Nanobody variants against a bacterial nucleotidyltransferase domain protein

Target, a bacterial polymerase beta nucleotidyltransferase domain-containing protein (possibly one domain of it): MKADEVISRVADLCREHGAKKVILYGSRAKGTAGERSDIDIAVSGGADFDELLEKVEELPTLYSVDLLNMDTCRNDLLMEDIKQYGREI

Starting nanobody (VHH): EVQLVESGGGVVQPGRSLRLSCAASGFTIRGFFMHWVRQAPGKGLEWIGWILGREYIDYNPSLKSLVTISRDDSTNTLYLQMNSLRAEDTAIYYCARGNGSPDIGEFQYWGKGTLVTVSS

The site on the target combined an acidic group (Asp38, Asp40, Asp66), a helical face (Phe49, Asp50, Leu53, Glu57), and a largely nonpolar patch (Tyr25, Leu68, Cys73, Leu78) beside the loop residues Arg74 and Asn75. The starting nanobody met it with Arg30, Phe32 and Phe33 of CDR1, Glu55 and Tyr56 of CDR2, and Asn99 and Gly100 of CDR3. Numbering is sequential along each chain and follows no antibody scheme.

All structures and binding effects described here were computed rather than measured. Each variant was made from, and compared with, the best design so far, called the incumbent.

1. Y56K improved predicted binding and gave a new incumbent. In CDR2, Tyr56 had rested against target Tyr25 and Leu78. Lysine kept both contacts and added a salt bridge to target Asp40, probably benefiting from a hydrocarbon stem that ends in a positive charge. Binder Glu55 also ceased to lie close to Asp40, and binder Arg54 gained a backbone hydrogen bond to target Asp66.

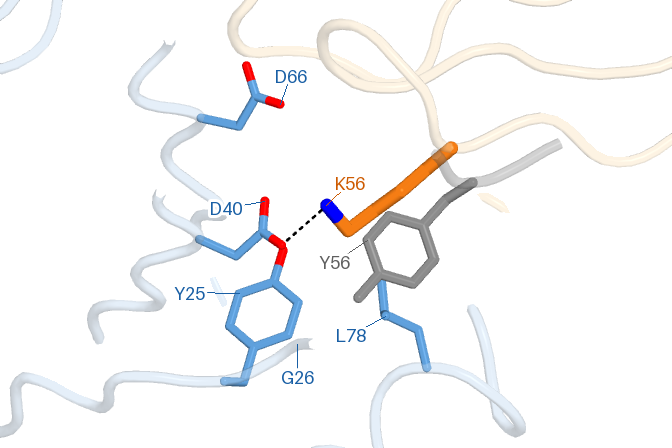
Y56K, with the old side chain in gray, the new one in orange, and target residues including Tyr25, Asp40, Asp66 and Leu78 in blue. In every panel, a dashed line is a polar contact in that particular model; the text counts only contacts that most of the models share.

2. E55R scored below the incumbent. Glu55 of CDR2 had sat near the like charge of target Asp38, but arginine only grazed Asp38 and Asp66 and formed no salt bridge. Binder Arg54 meanwhile lost its packing against Asp38, which may have outweighed any relief from repulsion.

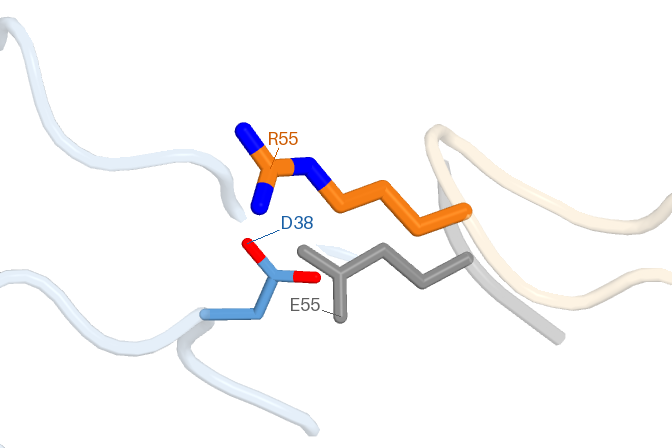
E55R beside target Asp38.

3. T28R left predicted binding essentially unchanged and was not kept. Thr28 of CDR1 had made only glancing contact with target Leu53 and Glu57, whereas arginine formed a salt bridge to Glu57. At the rim of an interface, such a pair may barely repay the cost of shedding water and ordering a long side chain.

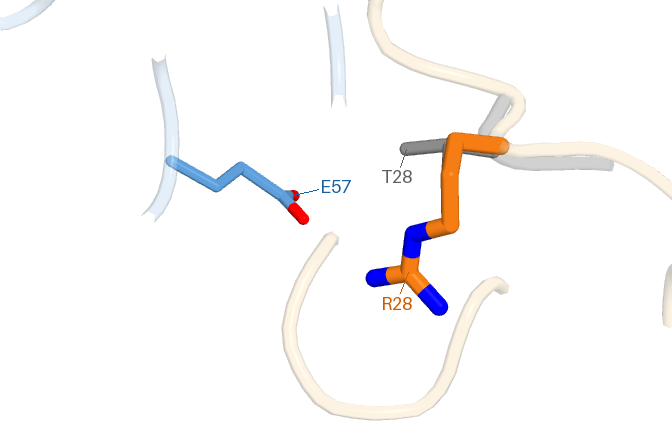
T28R beside target Glu57.

4. K56Y/S101G was a far poorer predicted binder, and no reliable complex could be modelled. The reversion removed the lysine that had paired with target Asp40, while Ser101 of CDR3 had only brushed target Arg74. Since the starting design had formed an interface with Tyr56, the glycine probably contributed, perhaps by loosening CDR3.

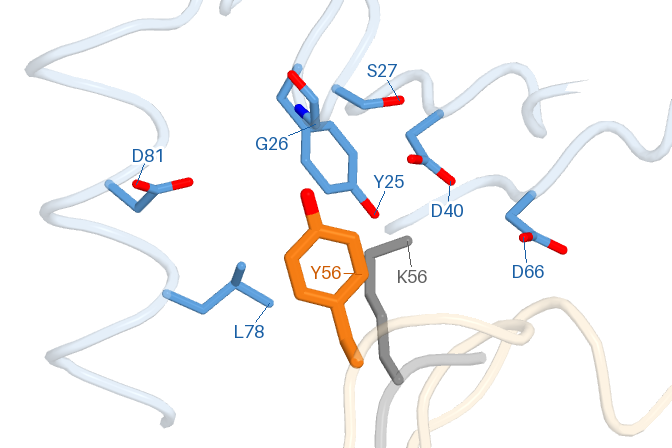
K56Y among target residues including Tyr25, Asp40, Asp66 and Leu78.

5. N99A was predicted to be harmless but no advance, so the incumbent stayed. Like Asn99 of CDR3, alanine lay against target Arg74 and shared a backbone-to-backbone hydrogen bond with it, and binder Glu106 gained packing on the same arginine. The amide side chain thus appeared dispensable.

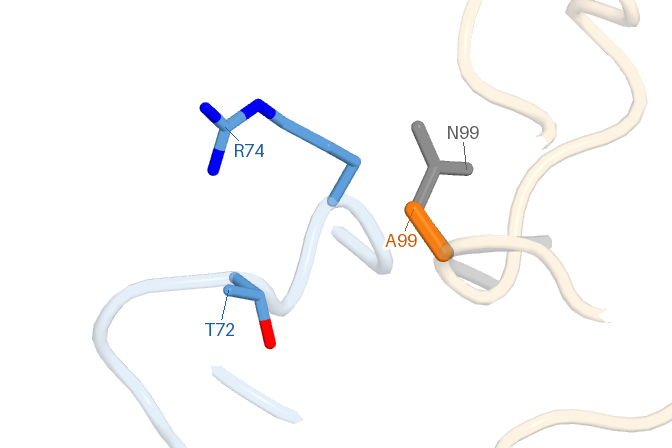
N99A with target Thr72 and Arg74.

6. N99D reduced predicted binding. Aspartate preserved the backbone hydrogen bond and packing with target Arg74 and added a salt bridge to it, so the local contacts did not explain the loss. Elsewhere, binder Glu55 came to press against target Asp38, a possibly unfavorable meeting of like charges.

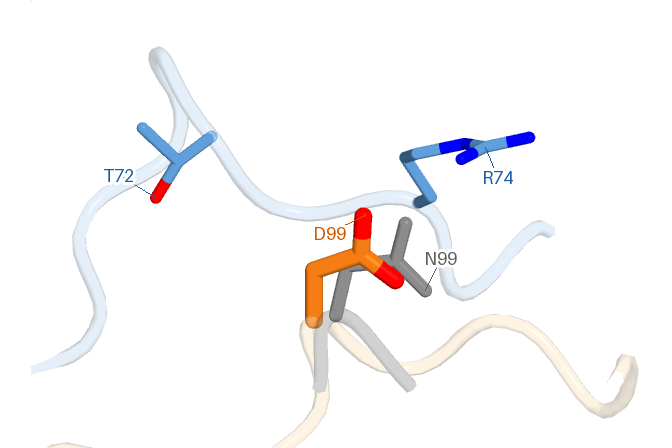
N99D with target Thr72 and Arg74.

7. G100A/E106M scored far below the incumbent and could not be placed on the target with confidence. In CDR3, the Gly100 backbone had hydrogen-bonded to target Asn75, and Glu106 had formed a salt bridge with target Arg74. Methionine lacks the necessary charge, and alanine may have distorted the loop, but their effects were not separated.

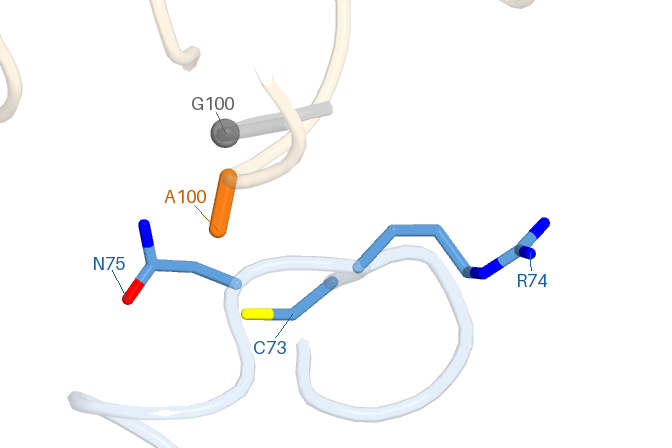
G100A, with the variant laid onto the earlier design's pose, near target Cys73, Arg74 and Asn75.

8. F33M was predicted to be very harmful, leaving no dependable binding mode. Phe33 of CDR1 had nestled among target Leu68, Cys73, Asn75 and Leu78. Methionine is also nonpolar, so the result suggested that this patch needed the breadth and rigidity of a ring as well.

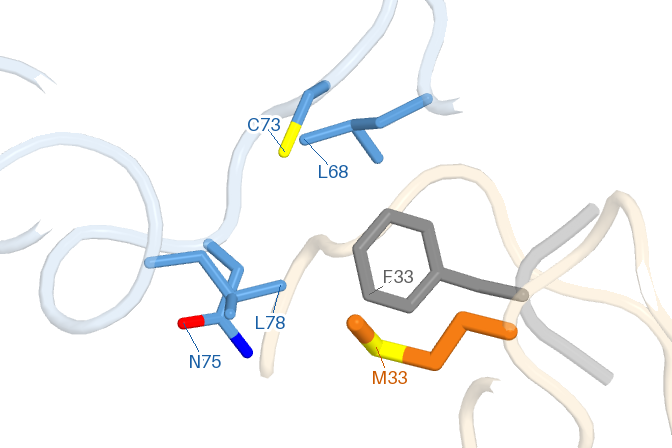
F33M among target Leu68, Cys73, Asn75 and Leu78.

9. W50H was inferior by the score. Both tryptophan and histidine at this CDR2 position only skimmed target Asn75, and binder Arg71 even gained a salt bridge to target Asp66. The contacts gave no reason for the decline, though the large indole may have supported the neighboring binder loops.

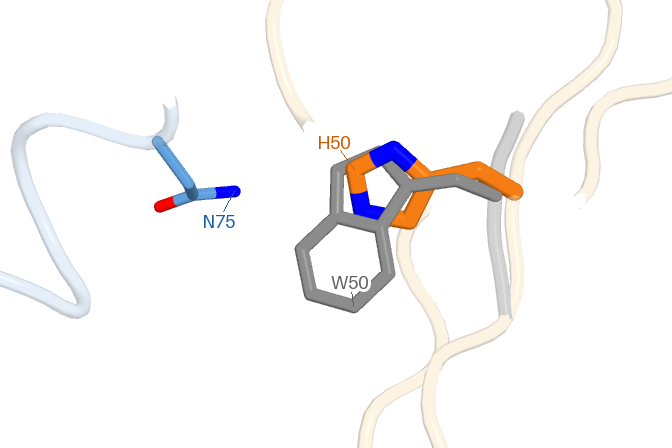
W50H beside target Asn75.

10. F32Y scored above the incumbent and replaced it. The CDR1 ring still lay against target Phe49, and its new hydroxyl formed a hydrogen bond to target Asp50. Tyrosine apparently suited a helix that presented an aromatic and an acidic residue side by side, adding a polar bond without sacrificing the packing.

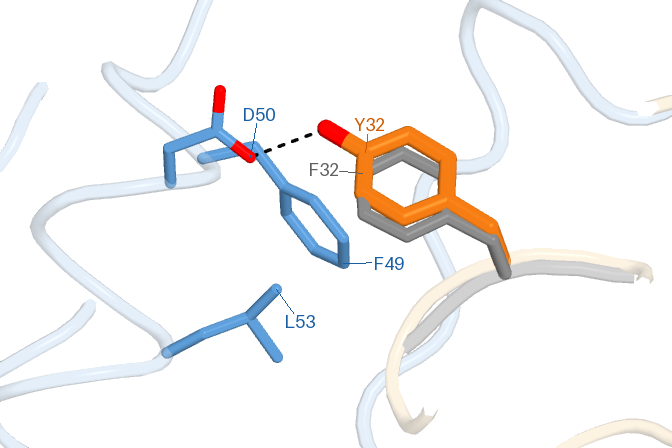
F32Y with target Phe49, Asp50 and Leu53.

11. K56N/N99E greatly reduced predicted binding, and the modelled placement became uncertain. Binder Lys56 had been touching target Tyr25 and forming salt bridges with Asp40 and Asp66, which a short, neutral asparagine could not maintain. Glutamate put an acid at binder position 99, opposite target Arg74, where aspartate had already fared poorly. Either mutation or both could have been responsible.

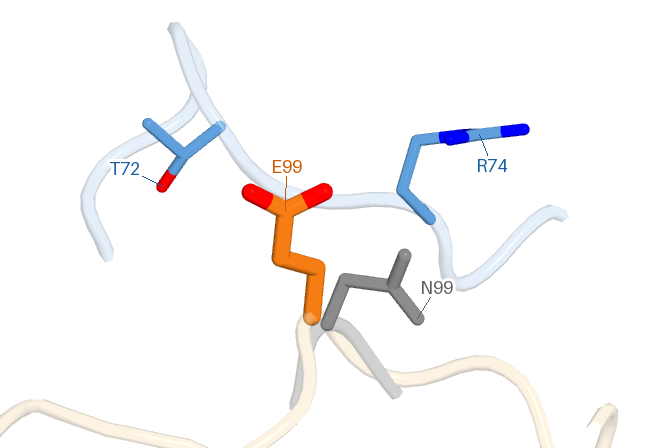
N99E with target Thr72 and Arg74.

12. G31V/F33K was far inferior by the score and yielded no trustworthy complex. In CDR1, Gly31 had lightly touched target Phe49, Leu53 and Leu67, possibly with little room for valine. Lysine replaced the ring that had covered target Leu68, Cys73, Asn75 and Leu78 with a charge ill suited to that patch. The blame could not be apportioned.

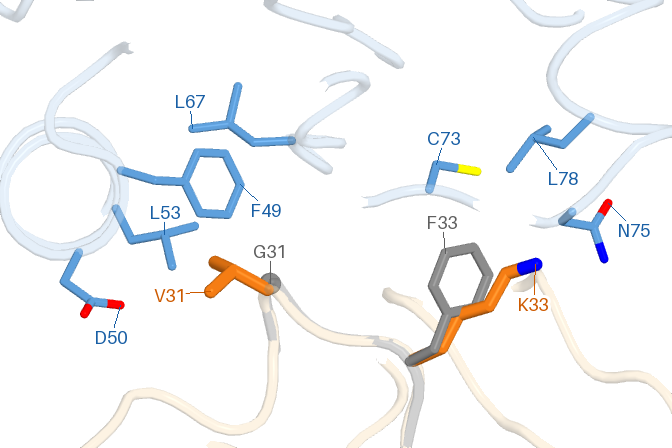
G31V/F33K laid onto the earlier design's pose, with target residues including Phe49, Leu53, Leu67, Cys73 and Leu78.

13. G53S/N99G was a much poorer predicted binder. In CDR2, Ser53 hydrogen-bonded to target Asp38 and Asp66, where glycine had scarcely reached Asp66, but binder Arg54 lost its hydrogen bonds to target Ser64 and Asp66. In CDR3, Gly99 made no lasting contact, forfeiting the backbone bond and packing with target Arg74. Because alanine had preserved both, glycine's flexibility was a plausible cause.

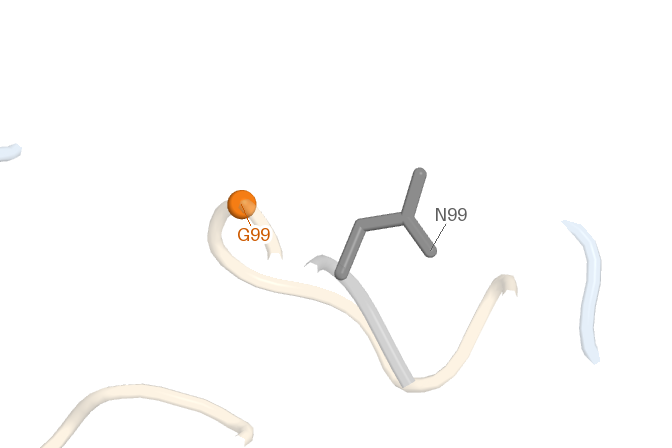
N99G, with the old binder laid onto the new pose and no target residue near enough to be drawn.

14. T28V/G53S was superior by the score, and both mutations were carried forward. Val28 lightly touched target Leu53, Glu54 and Glu57, where threonine had brushed only Leu53. Ser53 sat more closely against target Asp66 than glycine had, although binder Arg54 again lost its bonds to Ser64 and Asp66. Neither mutation could be credited alone, but the tolerance of serine here pointed to N99G as the main liability in the preceding variant.

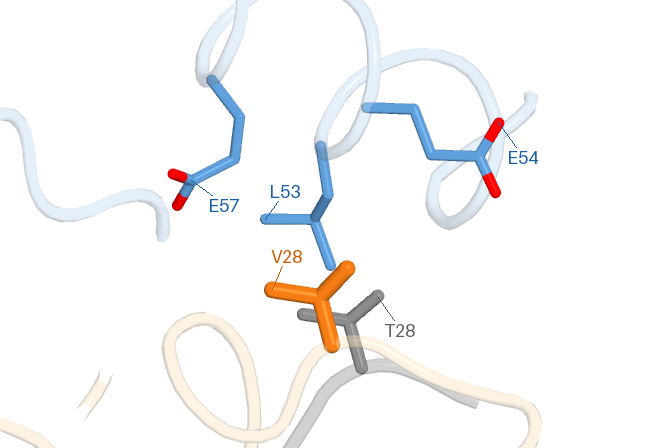
T28V with target Leu53, Glu54 and Glu57.

15. R30K/F33V scored far below the new incumbent. Arg30 of CDR1 had hydrogen-bonded to target Ser64 and the Val65 backbone and formed a salt bridge with Asp66. Lysine kept only the Val65 bond and paired with target Glu57 instead, while the small Val33 found no stable contact on the patch around target Leu68. New packing of binder Arg54 against target Asp38 evidently did not offset these combined losses.

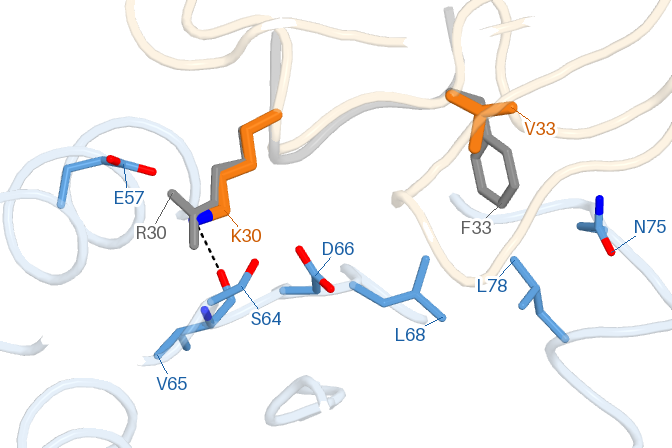
R30K/F33V with target Glu57, Ser64, Val65, Asp66, Leu68, Asn75 and Leu78.

16. R30H/G31A was predicted to be severely harmful, with no well-defined complex. Histidine, shorter than arginine and mostly neutral, was unlikely to reproduce the bonds to target Ser64, Val65 and Asp66. Alanine added a methyl group where binder Gly31 had skirted target Phe49, Leu53 and Leu67, so crowding may also have played a part.

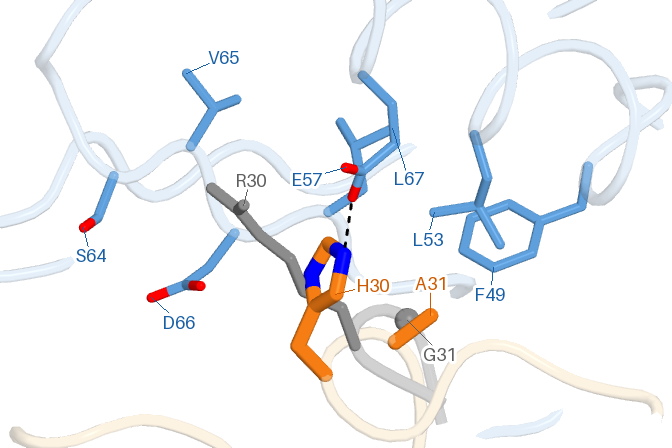
R30H/G31A with target residues including Phe49, Leu53, Ser64, Val65, Asp66 and Leu67.

17. F33I sharply reduced predicted binding, and the nanobody could not be positioned reliably. Isoleucine is strongly hydrophobic but branches near the backbone, and probably could not span target Leu68, Cys73, Asn75 and Leu78 as the flat ring had. As with methionine, nonpolar character alone seemed insufficient.

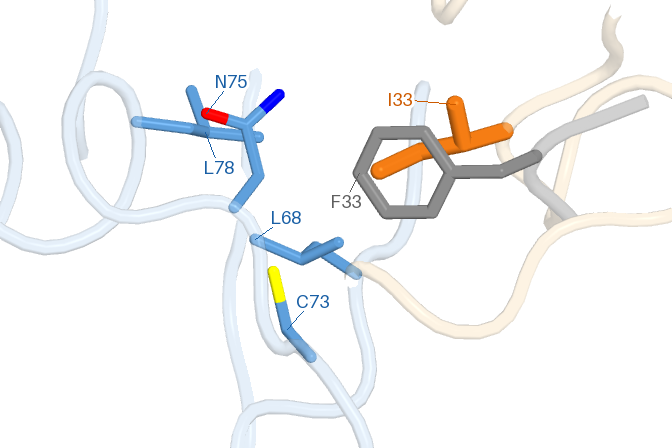
F33I among target Leu68, Cys73, Asn75 and Leu78.

18. L52Y was a poorer predicted binder. Leu52 of CDR2 had made marginal contact with target Tyr25, Leu68 and Leu78, whereas tyrosine leaned on Leu68 and hydrogen-bonded to the target backbone at Leu67 and Leu68. These richer contacts did not account for the result, which may have reflected the cost of fitting a bulkier residue.

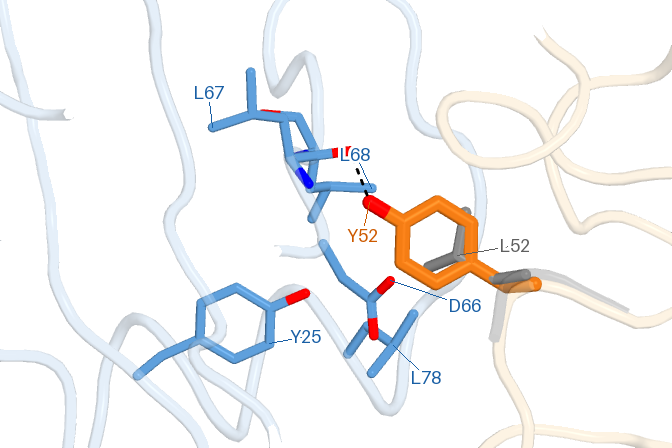
L52Y with target Tyr25, Asp66, Leu67, Leu68 and Leu78.

19. S53D was greatly inferior by the score and gave no convincing binding mode. Binder Ser53 had rested directly against target Asp66. Aspartate would have set a negative charge there, near target Asp38 and Asp40 as well, making repulsion the likely explanation.

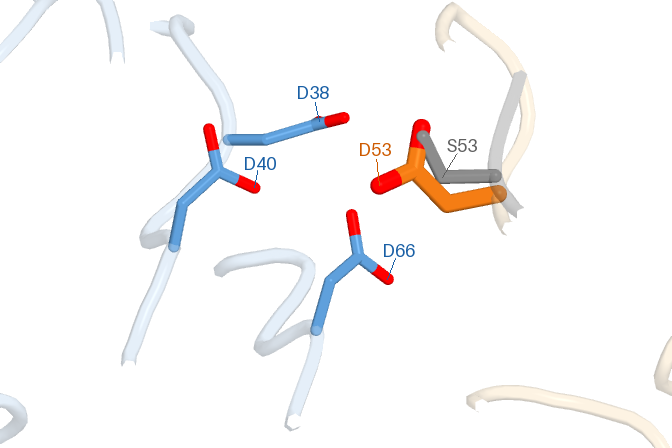
S53D laid onto the earlier design's pose, with target Asp38, Asp40 and Asp66.

The best design overall was variant 14, which carried T28V/F32Y/G53S/Y56K relative to the start. It scored far above the starting nanobody, and its interface was modelled with confidence.

Final nanobody: EVQLVESGGGVVQPGRSLRLSCAASGFVIRGYFMHWVRQAPGKGLEWIGWILSREKIDYNPSLKSLVTISRDDSTNTLYLQMNSLRAEDTAIYYCARGNGSPDIGEFQYWGKGTLVTVSS

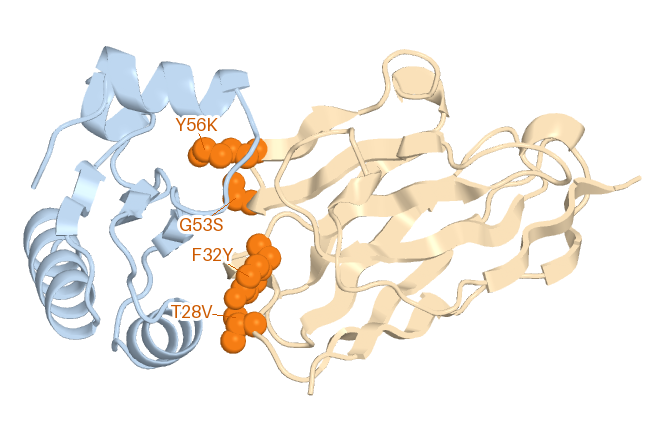
The whole final complex, with the target in pale blue, the binder in pale orange, and side chains that differ from the start as orange spheres.

The predictions favored a binder anchored by CDR1. Phenylalanine at position 33 covered target Leu68, Cys73, Asn75 and Leu78, and every variant lacking it scored far lower. Tyrosine at 32 lay against target Phe49 and Leu53 while bonding to Asp50, and arginine at 30 engaged target Ser64, Val65 and Asp66. Binder Arg30 and Gly31 seemed worth retaining, although they were changed only in double mutants.

In CDR2, the predictions favored lysine at 56, which combined packing on target Tyr25 and Leu78 with a salt bridge to Asp40, while binder Arg54 paired with target Asp38. Position 53 suited a small, uncharged residue, with serine predicted to help when accompanied by Val28. CDR3 held target Arg74 and Asn75 largely through the backbone of residues 99 and 100, with asparagine or alanine acceptable at 99.

The predictions disfavored acids at binder positions 53 and 99, nonaromatic residues at 33, histidine at 50, tyrosine at 52, arginine at 55 and, less certainly, extra glycines in CDR3. An added salt bridge or hydrogen bond was no guarantee of a better score. The single mutations predicted to help both kept existing packing while bringing a complementary polar group to a target aspartate.